The starting design is a 77-residue minibinder set against carbon monoxide dehydrogenase from Sulfodiicoccus acidiphilus, possibly a single domain of that protein.

Starting binder: PIHFRFEGEFRFSDGEIVEAKVNPPPGSFRRLAEALLRALRKLIRRGDRRAIFRAVKEFNIPFFLVVVISLLASSSQ

Target: MGVPNFPEKVASCFPGLNSINKEGDGYKISLRLGVGPIKGDFKATMKYSEVIEGKSVTINARGTGMSSNADLTARVELNDGTPLELKWAADVKVGGVLASVGSRMMEGVANKIVDELFQCLKGKLES

The binder's first strand pairs, backbone to backbone, with target residues L84 to V94. Its first helix rests against the target helix bearing N111 and F118, and its second lies along a largely hydrophobic surface. All structures and outcomes here are computer predictions, not measurements. Below, mutated residues belong to the binder, and the partners they touch belong to the target.

The first variant is R11->I/I61->P. R11 forms a salt bridge with E85, while I61, in the second helix, touches I20, Y27 and M46. On this prediction, the pair would make binding much weaker. The bridge disappears and P61 keeps only M46. Proline, lacking a backbone NH, may also distort the helix.

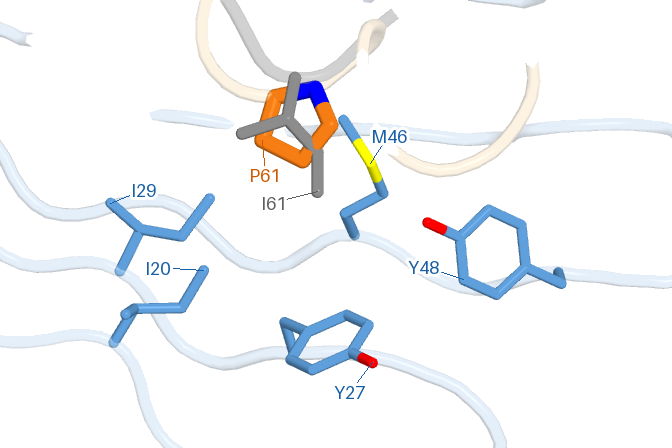
I61->P near target I20, Y27 and M46, with the old side chain gray, the new orange and target residues blue. In every panel, a dashed line is a polar contact in that particular model; the text goes by what most predictions agree on, which may be fewer bonds.

In R49->Y/I61->Y/F64->W, position 61 changes alongside R49, which pairs with D80, and F64, which meets A61, A70 and L72. Predicted binding is severely impaired. Y49 loses the salt bridge, and although Y61 and W64 find new partners, their bulk may crowd the helix.

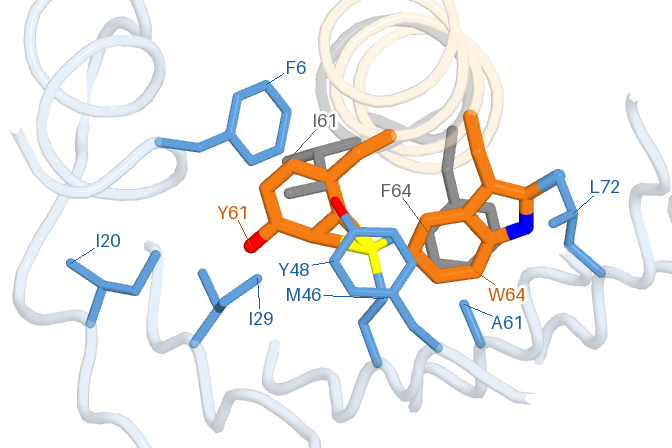
F64->W and I61->Y among target I20, M46, A61 and L72.

Next comes F10->L/R54->E/L71->I. On the strand, F10 lies against L86; on the second helix, R54 grazes E53 and L71 touches M105. Relative to the start, the modelled variant seems to favor complex formation, and it becomes the current lead. L10 adds W88, I71 reaches V94, L98 and M106, and E54 has no stable partner. Better hydrophobic fit is plausible, though no single mutation can be credited.

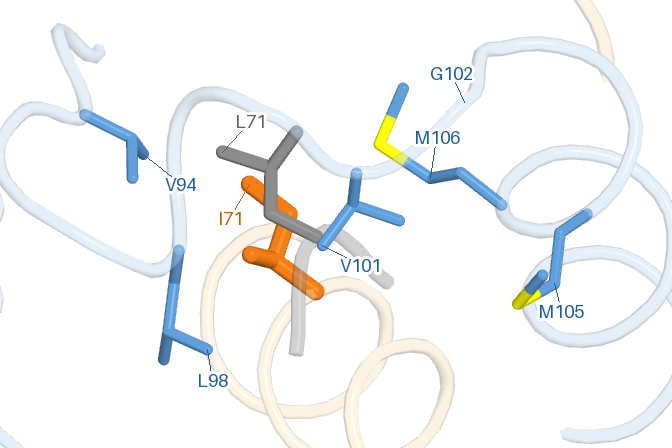
L71->I beside target V94, L98, M105 and M106.

S28->P/I61->L replaces a first-helix serine that hydrogen-bonds to the E107 backbone and an isoleucine now touching P7, Y27 and M46. Binding is predicted to strengthen, so both mutations join the current lead. P28 rests on E107, A110 and N111, and L61 retains P7 and M46. Proline may steady the start of its helix, but leucine could equally contribute.

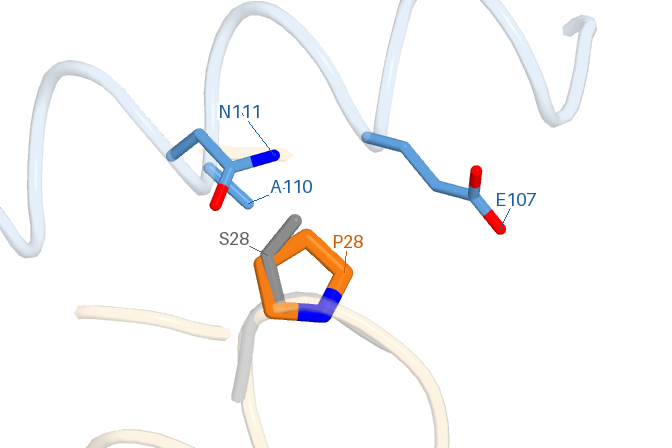
S28->P beside target E107, A110 and N111.

P26->F/L72->Y changes a loop proline with no lasting contact and a second-helix leucine against L33, F42 and M66. Computed binding is impaired. F26 only brushes E107, while Y72 hydrogen-bonds to the backbone of L33, G34 and G40 but leaves F42. These bonds may not repay burying a hydroxyl or loosening the loop.

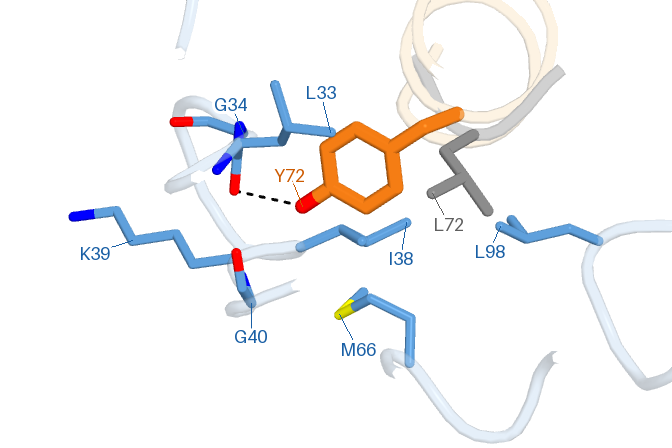
L72->Y among target L33, G34, G40 and M66.

E9->D/I69->V shortens E9, near E85 and K87, and I69, which meets F14, L31, L33 and I113. Relative to the current lead, predicted complex formation seems unaffected, and neither mutation is kept. D9 still faces a like charge and V69 trades L33 for P15, so the chemistry changes little.

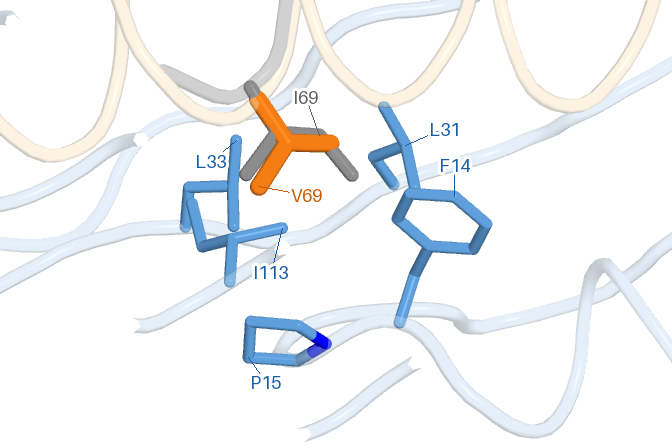
I69->V among target F14, P15, L31, L33 and I113.

L10->Y/P28->H/F64->I alters the leucine on L86 and W88, the proline on the target helix, and a ring spanning A44, A61, A70, L72 and V92. On this prediction, binding would be far weaker. Y10 keeps its partners, but H28 holds only N111 and I64 only L72. Lost packing at both sites is a likely cause.

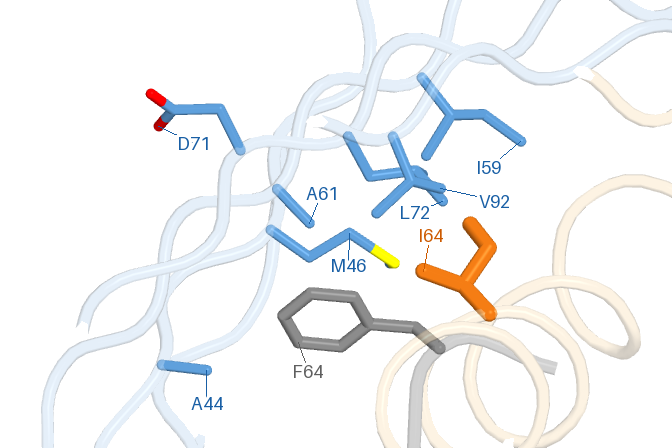
F64->I among target A44, A61, L72 and V92.

L61->F/F64->P/L65->I changes that same ring, along with L61, on P7 and M46, and L65, on F14. Modelled binding is greatly impaired. F61 reaches more partners and I65 retains F14, but P64 scarcely meets the target. Proline probably both vacates the ring's site and disrupts the helix.

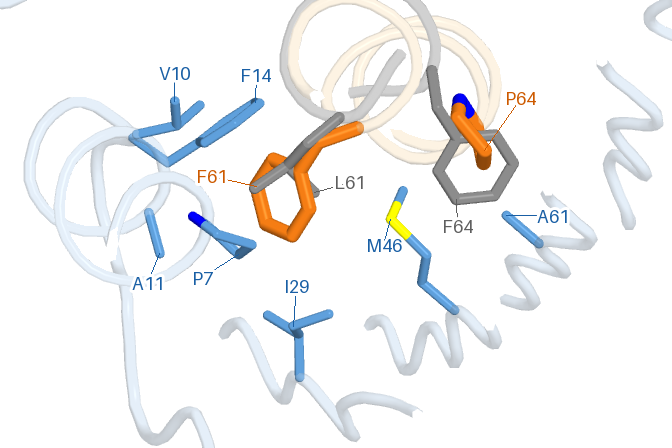
L61->F and F64->P near target V10, F14, M46 and A61.

P28->F/K57->R/V68->L replaces the proline on E107, A110 and N111, a lysine on Y48 and V57, and a valine on F42. Against the current lead, the prediction strongly disfavors complex formation. F28 loses E107, R57 keeps its partners and L68 adds L31. Nearby, binder R31 loses a hydrogen bond to N111, but these modest shifts hardly explain so large a drop.

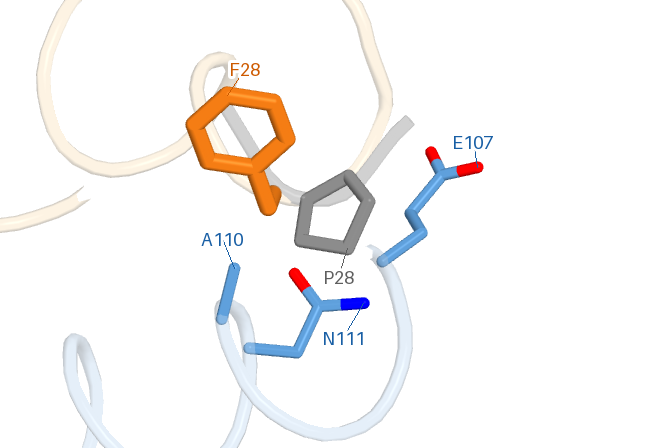
P28->F beside target E107, A110 and N111.

E9->K/P28->Q/R49->M changes that proline again, with the acid near E85 and the arginine paired with D80. Binding is expected to weaken. K9 removes a like-charge pairing and Q28 hydrogen-bonds to the M106 backbone, while M49 touches only L84. Losing the salt bridge or proline's rigidity may outweigh any gains.

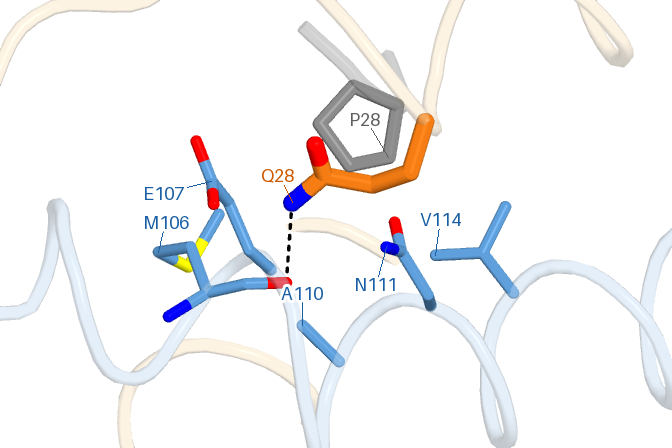
P28->Q beside target M106, A110 and N111.

In F6->W/R49->K, the original phenylalanine lies against W88, and the arginine touches L78 and D80. Predicted binding is preserved, and the current lead stays. W6 still meets W88 and K49 still bridges to D80, suggesting that an aromatic ring and a positive charge matter more here than the exact residues.

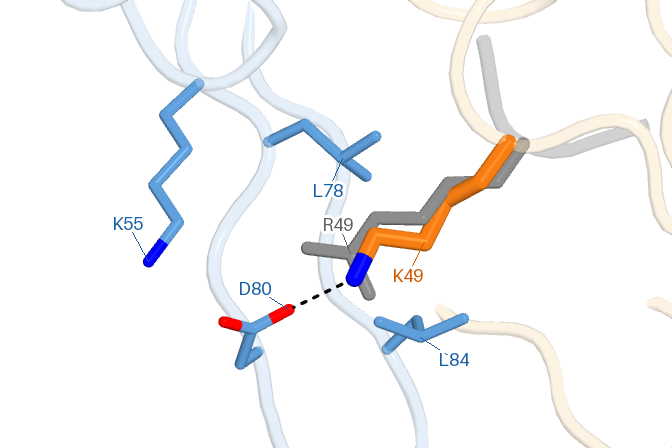
R49->K near target L78, D80 and L84.

E7->P/R11->A alters the strand where E7 touches A89 and R11 pairs with E85. Relative to the current lead, modelled complex formation seems unchanged, and the variant is set aside. P7 skims W88 and A89, and A11 keeps only P83. The E85 bridge thus looks dispensable, which points toward I61->P as the trouble in the first variant.

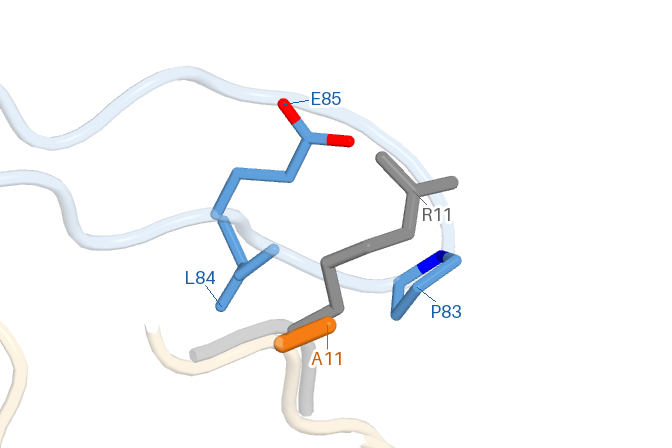
R11->A beside target P83, L84 and E85.

F6->E/S75->A replaces the ring on W88 and a serine on L98. On this prediction, the pair would make binding much weaker. E6 keeps the backbone pairing with A90 and hydrogen-bonds to W88, while A75 makes only glancing contact. Placing a charge where a hydrophobic ring sat is probably costly.

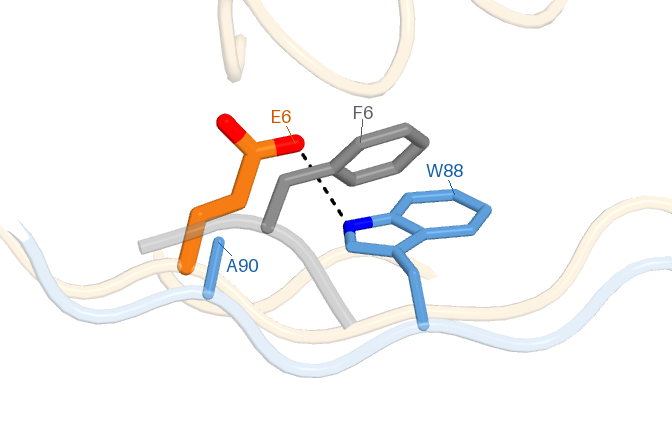
F6->E beside target W88 and A90.

In E7->K/R46->M/L61->N, the old residues respectively touch A89, graze S127, and rest on P7 and M46. Computed binding is impaired. K7 keeps A89, binder M46 has no steady partner, and N61 meets target F6 and M46. A polar amide likely suits that oily patch poorly.

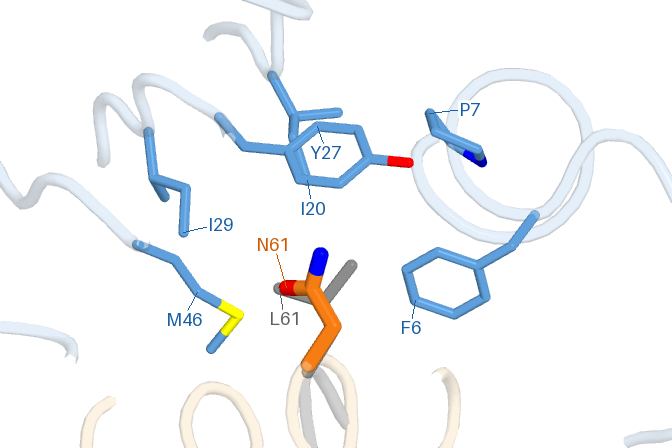
L61->N among target F6, P7, I20 and M46.

E7->D/L65->Q shortens the acid on A89 and replaces the leucine on F14. Relative to the current lead, the pair is predicted to disfavor complex formation sharply. D7 retains A89, whereas Q65 has no lasting contact, suggesting that the lost hydrophobic packing matters.

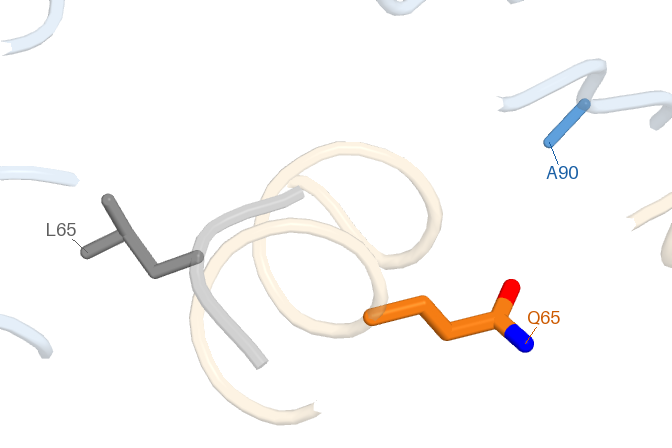
L65->Q with target A90, the old binder overlaid on the new pose.

F4->Y/E7->D/L61->I changes the ring on M106, the acid on A89 and the leucine on P7 and M46. On this prediction, binding would be essentially no different, so the current lead stands. Those contacts all survive, and I61 adds Y27. Tolerance of D7 here further implicates L65->Q in the previous variant, and tolerance of I61 hints that P28 drove the gain from S28->P/I61->L.

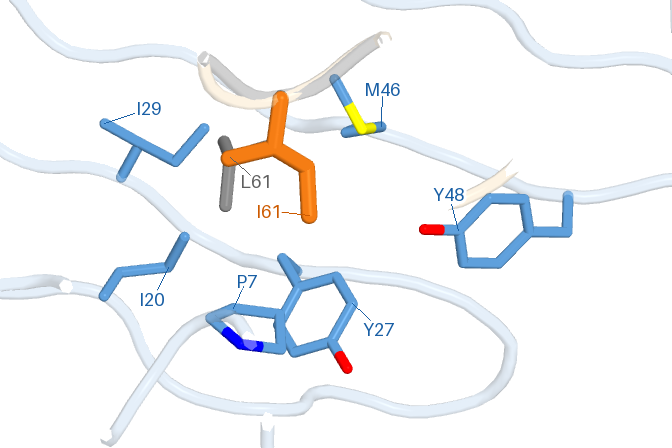
L61->I among target P7, Y27 and M46.

The best design overall carries F10->L/S28->P/R54->E/I61->L/L71->I and is predicted to bind far better than the start, with a confidently modelled interface.

Final binder: PIHFRFEGELRFSDGEIVEAKVNPPPGPFRRLAEALLRALRKLIRRGDRRAIFEAVKEFNLPFFLVVVISILASSSQ

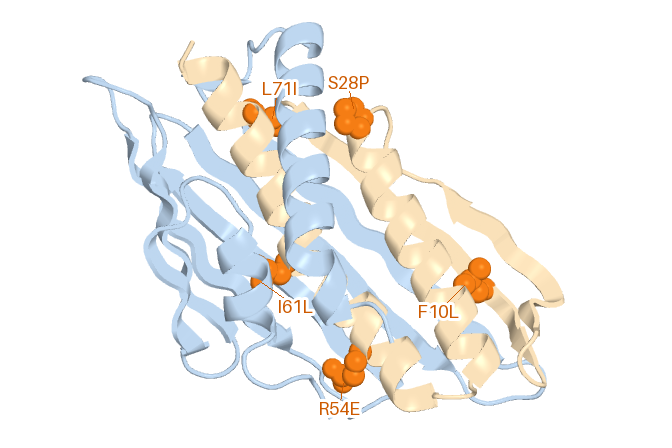
The final complex, with the target pale blue, the binder pale orange and the mutated side chains as orange spheres.

The predictions favor a binder that pairs its first strand with the target's sheet and fills the adjoining hydrophobic surface with a helix. On the binder's strand, they favor an aromatic residue at 6 against target W88, while 7, 9 and 11 tolerate some change. In its helices, they favor proline at 28, a positive charge at 49 facing target D80, leucine or isoleucine at 61, phenylalanine at 64, and aliphatic side chains at 65, 69, 71 and 72. Because mutations come in groups, each preference is an inference. The changes to avoid appear to be proline at 61 or 64, bulky replacements at 28, and polar side chains at 6, 61 or 65, where hydrophobic packing seems to count for more than an added hydrogen bond.